# Designing a minibinder against a putative amidase domain

The target was a putative amidase domain-containing protein from Bacillota, and the sequence used may represent just one of its domains.

Target sequence: MLKETGYRRKDALLYAKQWALSRNPRYLDFENMGGDCTNFASQCIYAGSGVMNYTPTTGWYYNSGWDRTPSWTGVEYLYKFLVGNRSVGPYAVETEEAGAQPGDIVQLGNADGFYHSPVIVYVSPGHIFVAAHTYDAYMRPLDSYIYEKARFLHIQGVRSW

The site consisted mostly of loops, including Leu28 to Gly34, Pro56 and Thr57, and Gly65 to Thr69, together with the helical residues Pro70, Thr73 and Tyr77. The binder was a helical protein of 89 residues that met this surface with its first and third helices.

Starting binder: MNEEMFKLALEFIEFHAPNDELKKEAEKVVKKIFAAPDSELKAKVIKKLGVLLFKYSNKIFLAGKDKKKKKKLFKEFIKKLKKLDKKLQ

In silico complex, binder last:
């Protein structure tokens, strides 16, 4: 029976602190292949989740650089997985900025779509700080980015068997 | 970097090639690219190869269980690989 196991935000944040300015050798670095931001975000979410979703095509998993889902490394694919996931793994709702918490994801976009997936690592009134790859950052103010739109993915929990 | 990308390209081919004929064809082109003398142009081509590997990794994966579509996509990958090799000639 599928059960709620919770999203361990502290573990996601410890992972972000450890790896925001470096590369975990268990994962391929996609920086020179189009960008590593969503791969890093997925690693942080996994650190807080402990489970992947191995559903073919529409899941969210990473076994190796070439055996991984598009949702693990792609901005829009991660969004669709998180907001649509009714099965194993993390799941999210889109929320207002005020609803965002450390361990959540903010995605940044322009007229052509969303292109960046920073991890929220700190929140205070009126201020959000993120960790990201490509360009590597830890505790970077969200408002220091140039973007036309943002969406906040509030991770509500994790399901496992 | 060159050794890392060469290894990654061969691993990609091993993972995705639909048969031995297409595997050998793709490997031959990759080996030609990396055998070229080092140059600024070669470095640009290798960077483009990395982007190509990432792009086709997603395209082939999204084809799911459709073996015909995966084979077509791998043939497209080979065509683009040959274009990269041609730039070095």
């Amino acid at each position: 029976m599928l059960k709620e196991t919770g999203y361990r935000r502290k573990d996601a944040l410890l992972y972000a602190k450890q790896w925001a300015l470096s590369r975990n050798p268990r994962y391929l670095d996609f920086e020179n292949m189009g960008g590593d931001c969503t791969n890093f975000a997925s690693q942080c979410i996994y650190a807080g989740s402990g489970v992947m979703n191995y559903t073919p095509t529409t899941g969210w998993y990473y076994n190796s650089g070439w055996d991984r889902t598009p949702s693990w490394t792609g901005v829009e694919y991660l969004y669709k997985f998180l907001v649509g996931n009714r099965s194993v793994g993390p799941y999210a709702v889109e929320t207002e900025e005020a609803g965002a918490q450390p361990g959540d994801i903010v995605q940044l976009g322009n007229a052509d779509g969303f292109y960046h997936s920073p991890v929220i690592v700190y929140v205070s009134p009126g201020h959000i700080f993120v960790a990201a790859h490509t360009y590597d950052a830890y505790m970077r103010p969200l408002d220091s980015y140039i973007y036309e739109k943002a969406r906040f993915l509030h991770i509500q929990g994790v399901r496992s068997w | 970097m060159n050794e890392e990308m060469f290894k990654l390209a061969l691993e990609f081919i091993e993972f995705h090639a639909p048969n031995d004929e297409l595997k050998k064809e793709a490997e031959k082109v990759v080996k030609k690219i990396f055998a070229a003398p080092d140059s600024e142009l070669k470095a640009k081509v290798i960077k483009k190869l990395g982007v190509l590997l990432f792009k086709y990794s997603n395209k082939i994966f999204l084809a799911g269980k459709d073996k015909k579509k995966k084979k077509k996509l791998f043939k497209e990958f080979i065509k683009k690989l040959k274009k990269l090799d041609k730039k070095l000639q």

All structures and outcomes here were computed, and none was tested in the laboratory. Each design was built on the best one so far, called the template, and compared with it.

## Design 1

Binder phenylalanine 12, which lay against target Trp66 from the first helix, was changed to tryptophan. Predicted affinity decreased, and the substitution was dropped. The new ring still met Trp66 but found no other partner, so its extra bulk may have fitted poorly.

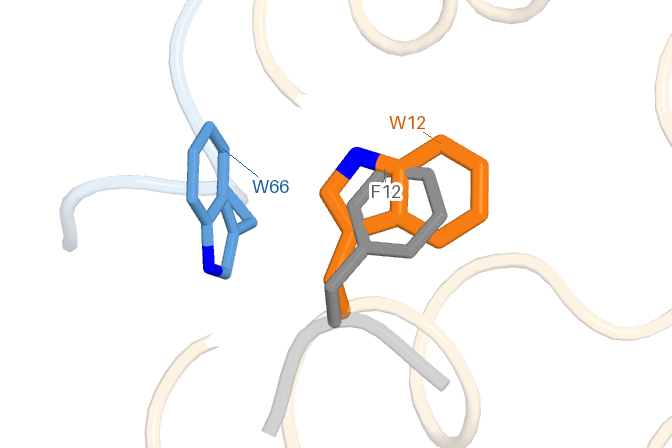
Phenylalanine 12 to tryptophan beside Trp66, with the old side chain gray, the new one orange and the target blue. These views use one predicted model apiece and draw its polar contacts as dashes; the text counts only contacts that most of the models share.

## Design 2

The third helix received two substitutions, valine 51 to leucine and asparagine 58 to aspartate. The valine had touched target Met33, while the asparagine had hydrogen-bonded to target Arg68 and rested on Pro70. The design ranked about level with the template and was not kept. Leucine maintained the Met33 contact, and aspartate formed a salt bridge with Arg68 while staying on Pro70. Both largely repeated the roles of their predecessors.

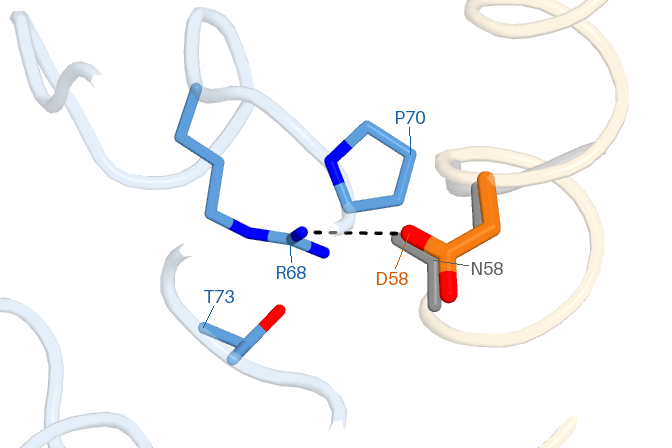
Asparagine 58 to aspartate, with target Arg68, Pro70 and Thr73.

## Design 3

Binder asparagine 58, the partner of target Arg68 and Pro70, next became glutamate. Predicted affinity was essentially unchanged, so the template stayed. The longer acid only brushed Arg68, Pro70 and their neighbors, which suggested that the original hydrogen bond was dispensable.

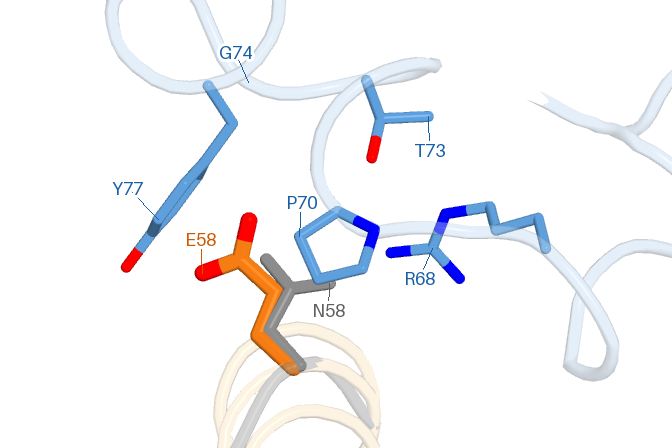
Asparagine 58 to glutamate, near target Arg68, Pro70, Thr73, Gly74 and Tyr77.

## Design 4

This design combined phenylalanine 15 to asparagine with asparagine 58 to tyrosine. The phenylalanine had covered target Trp66 and Asp67, and the asparagine had contacted Arg68 and Pro70. The modelled interaction got far weaker, and both substitutions were discarded.

Binder Asn15 reached only Trp66. Binder Tyr58 lay against target Pro70 and Tyr77 and hydrogen-bonded to Thr73 and the Gly74 backbone, while binder Phe54 traded Arg68 for Gly34. Lost nonpolar surface at 15, crowding at 58, or both could have outweighed the new bonds.

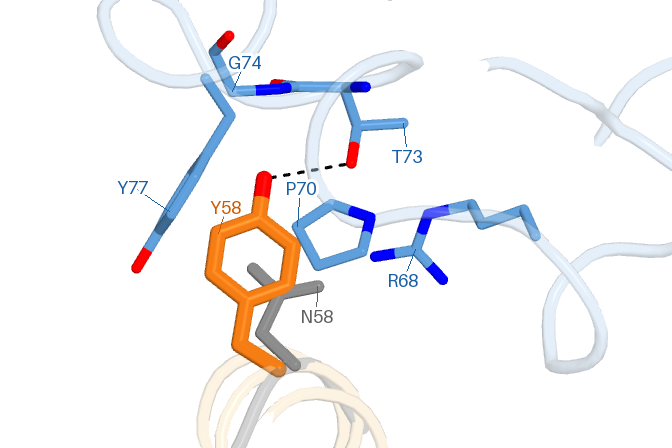
Asparagine 58 to tyrosine, among target Arg68, Pro70, Thr73, Gly74 and Tyr77.

## Design 5

Binder serine 57 had touched target Trp66 and hydrogen-bonded to Arg68. Changing it to asparagine gave a design that was predicted to bind better and became the template. The amide stayed against Trp66 and hydrogen-bonded to its backbone in place of Arg68. Loops often leave backbone groups free, and the longer side chain probably reached this one more easily. Binder Phe54 also gained contact with target Gly34, and the backbone of binder Phe61 bonded to target Thr57.

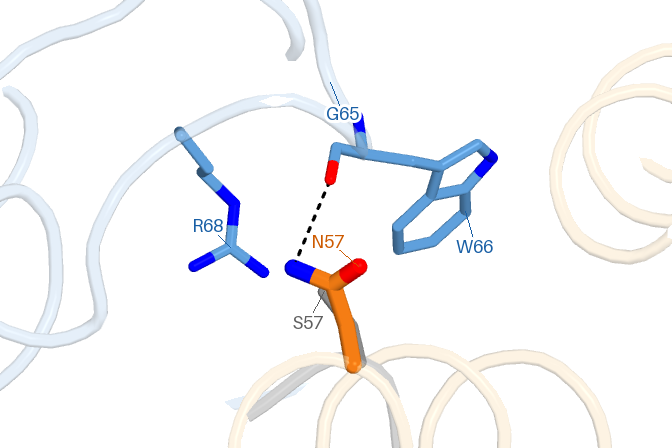
Serine 57 to asparagine, beside target Gly65, Trp66 and Arg68.

## Design 6

Glutamate 11 to lysine was paired with phenylalanine 54 to leucine. The glutamate had only grazed target Trp66, whereas the phenylalanine had spanned Phe30, Met33, Gly34, Arg68 and Thr73. The pair ranked worse and was set aside. Lysine remained peripheral, and leucine retained only Phe30 and Met33. The reduced contact was one possible cause, but its effect could not be separated from the charge reversal at 11.

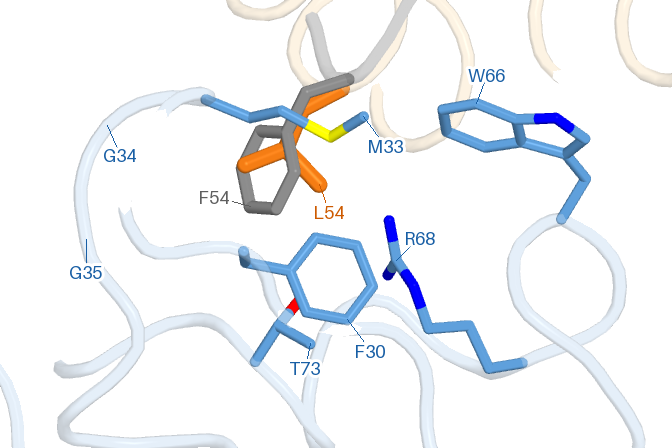
Phenylalanine 54 to leucine, with target residues including Phe30, Met33, Arg68 and Thr73.

## Design 7

Two binder rings were replaced, phenylalanine 54 to valine and phenylalanine 61 to histidine. The first had stretched from target Phe30 and Met33 to Arg68 and Thr73. The second had lain against Asp67, Arg68 and Pro70, with its backbone bonded to target Thr57. Predicted affinity increased, and both substitutions entered the template.

Valine kept Phe30 and Met33, and histidine kept Pro70 and the Thr57 bond. Binder Leu53 gained Met33, while binder Asn57 lost its bond to Trp66. Valine gave up the same contacts as leucine had in design 6, so that loss alone explained neither result. Smaller side chains may have let the helix settle differently, but neither substitution could take sole credit.

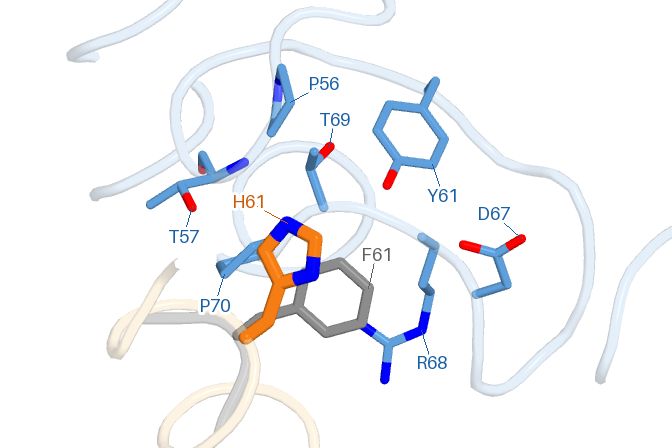
Phenylalanine 61 to histidine, with target residues including Pro56, Thr57, Arg68 and Pro70.

## Design 8

Here the substitutions were histidine 16 to isoleucine and valine 51 to threonine. The histidine had been at the fringe of target Trp66, and the valine against Met33. The ranking hardly moved, and neither was retained. Isoleucine made no lasting target contact, and the more polar threonine only skimmed Met33 and Gly34. Gains elsewhere, including hydrogen bonds from binder Asn57 to Trp66 and Arg68, may have offset the losses.

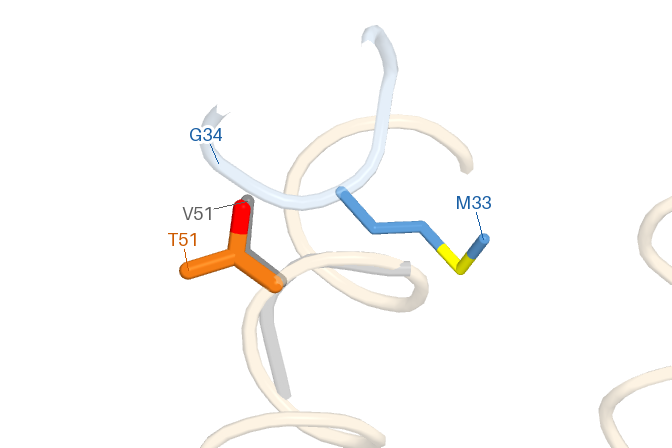
Valine 51 to threonine, near target Met33 and Gly34.

## Design 9

Histidine 16 to arginine was combined with asparagine 58 to aspartate. The histidine had scarcely reached target Trp66, and the asparagine had contacted Arg68 and Pro70. The modelled interaction got stronger, making this the new template.

Arginine also stayed at the margin of Trp66, while aspartate formed a salt bridge with Arg68. Binder Val54 gained Trp66, and binder Asn57 recovered its bond to that residue's backbone. The salt bridge was a tempting explanation, but it had also appeared in design 2 without benefit, so the cause remained uncertain.

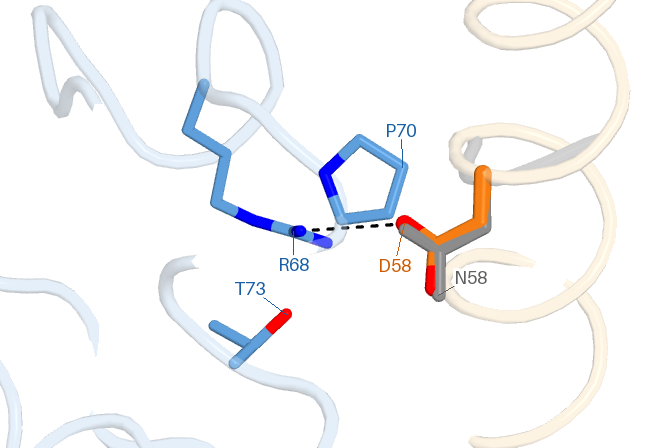
Asparagine 58 to aspartate, facing target Arg68, Pro70 and Thr73.

## Design 10

Binder histidine 61 was changed to tyrosine. In this template it had hydrogen-bonded to the backbone of target Pro56 and Thr57 and nestled against Thr57, Thr69 and Pro70. The design was predicted to bind about equally well, and histidine stayed. Tyrosine preserved everything except the Pro56 bond, and binder Arg16 gained a bond to the Trp66 backbone. Either polar ring seemed to suit this spot.

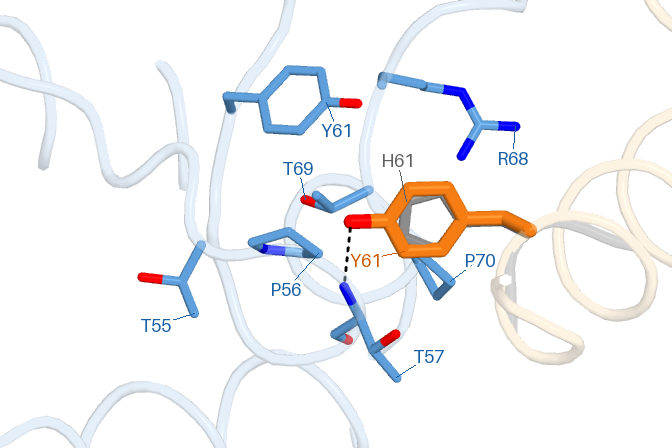
Histidine 61 to tyrosine, with target residues including Pro56, Thr57, Thr69 and Pro70.

## Design 11

Phenylalanine 15 to lysine accompanied aspartate 58 to asparagine. The ring had covered target Trp66 and Asp67, and the acid had paired with Arg68. Predicted affinity held steady, and the template was unchanged. Lysine still contacted Trp66 and Asp67, perhaps because its long hydrocarbon stem could stand in for the ring. Asparagine hydrogen-bonded to Arg68, while binder Asn57 lost its Trp66 bond.

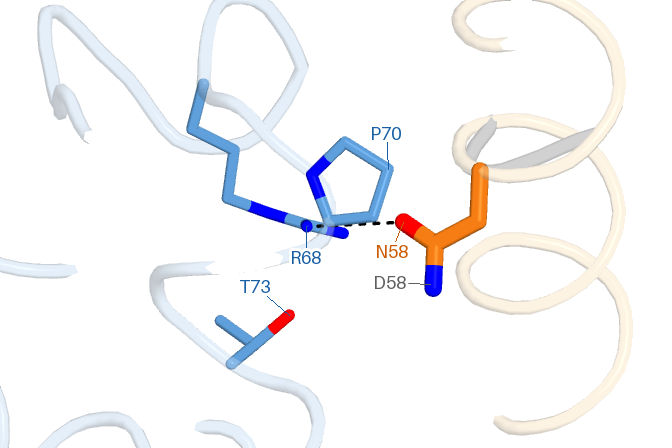
Aspartate 58 to asparagine, with target Arg68, Pro70 and Thr73.

## Design 12

Binder aspartate 58, which paired with target Arg68 and touched Pro70, became threonine. This ranked much like the template and was not adopted. Threonine gave up the salt bridge and leaned on Pro70 and Tyr77, where its methyl group may have offered some compensation.

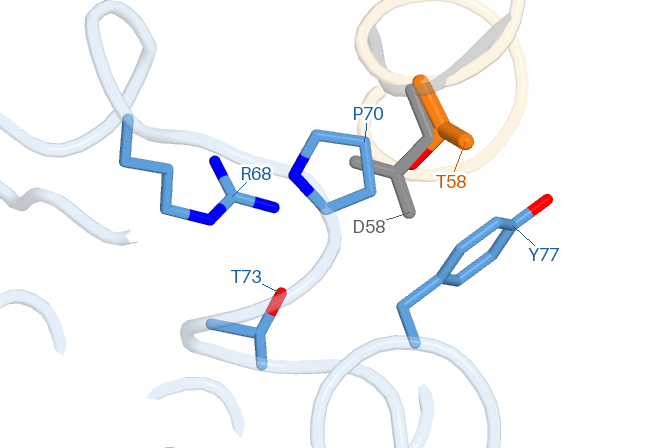
Aspartate 58 to threonine, near target Arg68, Pro70, Thr73 and Tyr77.

## Design 13

Aspartate 58 to asparagine was now made alone, removing the charge that faced target Arg68. The modelled interaction was about as strong as before, and aspartate remained. Asparagine hydrogen-bonded to Arg68 and kept Pro70. The salt bridge therefore seemed unnecessary, hinting that binder Arg16 had contributed in design 9, although its marginal contact did not show how.

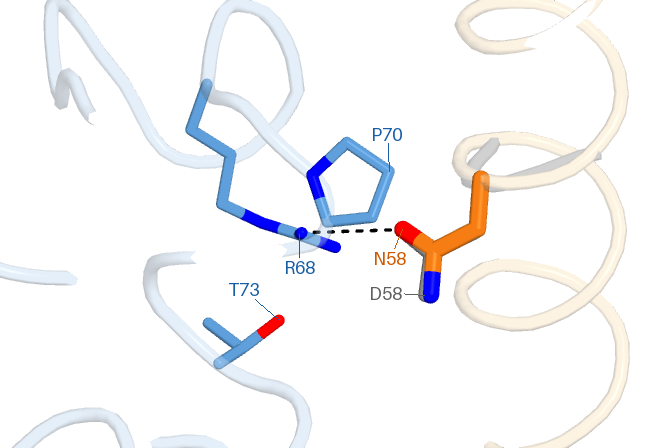
Aspartate 58 to asparagine, beside target Arg68, Pro70 and Thr73.

## Design 14

Binder lysine 31, in the second helix, had no persistent target contact and was changed to glutamate. Predicted affinity stayed about the same, and the substitution was not kept. Glutamate also made no lasting contact, so the position was probably too remote for its charge to matter.

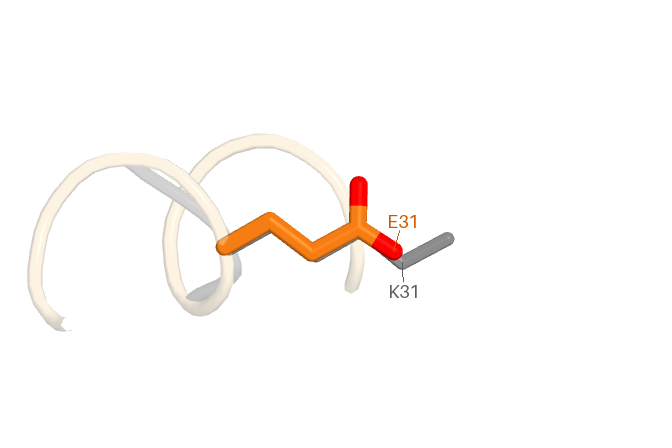
Lysine 31 to glutamate, with no target residue near enough to be drawn.

## Design 15

Binder leucine 53, which lay against target Met33 and Trp66, was shortened to alanine. The design ranked alongside the template and did not replace it. Alanine still touched Trp66, but neither it nor binder Leu8 reached Met33, while binder Lys47 picked up target Asn32. Bulk at 53 was apparently not essential.

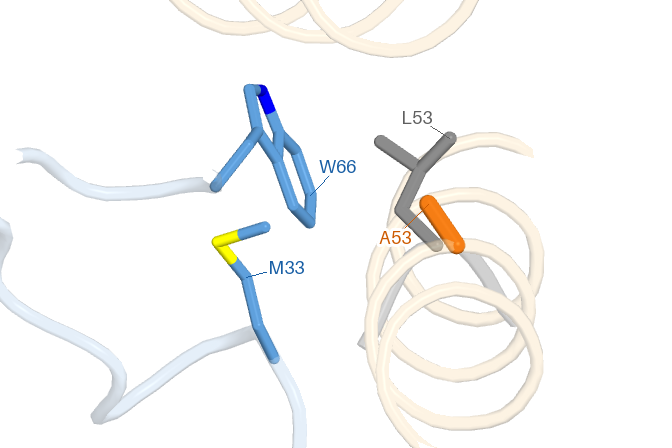
Leucine 53 to alanine, with target Met33 and Trp66.

## Design 16

This design joined phenylalanine 12 to valine with phenylalanine 15 to glutamine. Both rings had contacted target Trp66, and the second also Asp67. It was predicted to bind worse and was dropped. Valine still touched Trp66, but glutamine only brushed Trp66 and Asp67. Binder Leu8 and Asn57 lost their hydrogen bonds to Trp66, although Arg16 gained one. Thinner nonpolar cover around Trp66 was a likely cause, with neither substitution isolated.

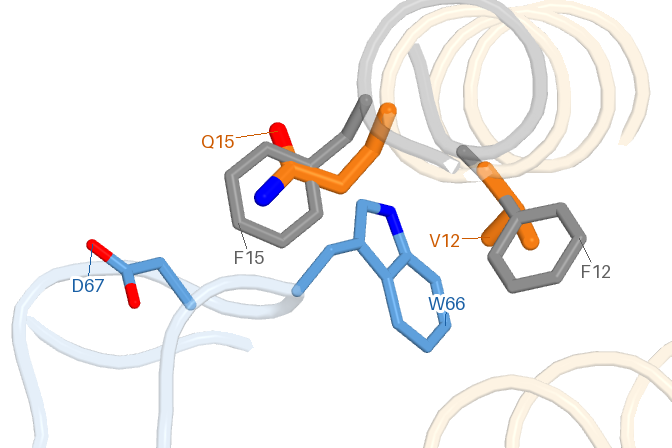
Phenylalanine 12 to valine and phenylalanine 15 to glutamine, beside target Trp66 and Asp67.

## What the predictions favored

Design 9 was the best overall and ranked far better than the start, with a confidently predicted interface. It carried histidine 16 to arginine, phenylalanine 54 to valine, serine 57 to asparagine, asparagine 58 to aspartate and phenylalanine 61 to histidine.

Final binder: MNEEMFKLALEFIEFRAPNDELKKEAEKVVKKIFAAPDSELKAKVIKKLGVLLVKYNDKIHLAGKDKKKKKKLFKEFIKKLKKLDKKLQ

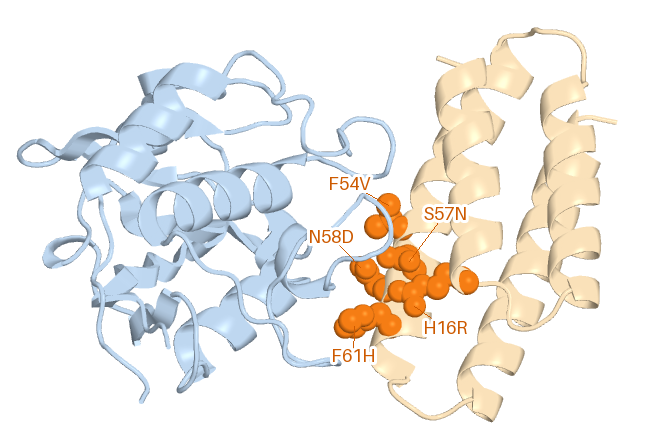
The final complex, with the target pale blue, the binder pale orange and side chains that differ from the start as orange spheres.

The predictions favored surrounding target Trp66, as binder Leu8, Phe12, Phe15, Leu53, Val54 and Asn57 did. Phenylalanine was the best residue tried at 12, and position 15 accepted phenylalanine or lysine. Asparagine at 57, able to reach the target backbone, gave the only gain traced to a single substitution. Arginine at 16 may also have helped.

Target Phe30 and Met33 formed a nonpolar patch that suited valine at binder position 54, at least alongside histidine at 61, while 51 and 53 tolerated variation. Near target Thr57 and Pro70, binder position 61 accepted histidine or tyrosine, rings able to hydrogen-bond to backbone, and binder Leu62 covered Pro70 and Tyr77. Position 58 took several modestly sized polar residues and needed no salt bridge.

The clearest substitution to avoid was tryptophan at binder position 12. The predictions also disfavored three pairs: valine 12 with glutamine 15, lysine 11 with leucine 54 and, most strongly, asparagine 15 with tyrosine 58.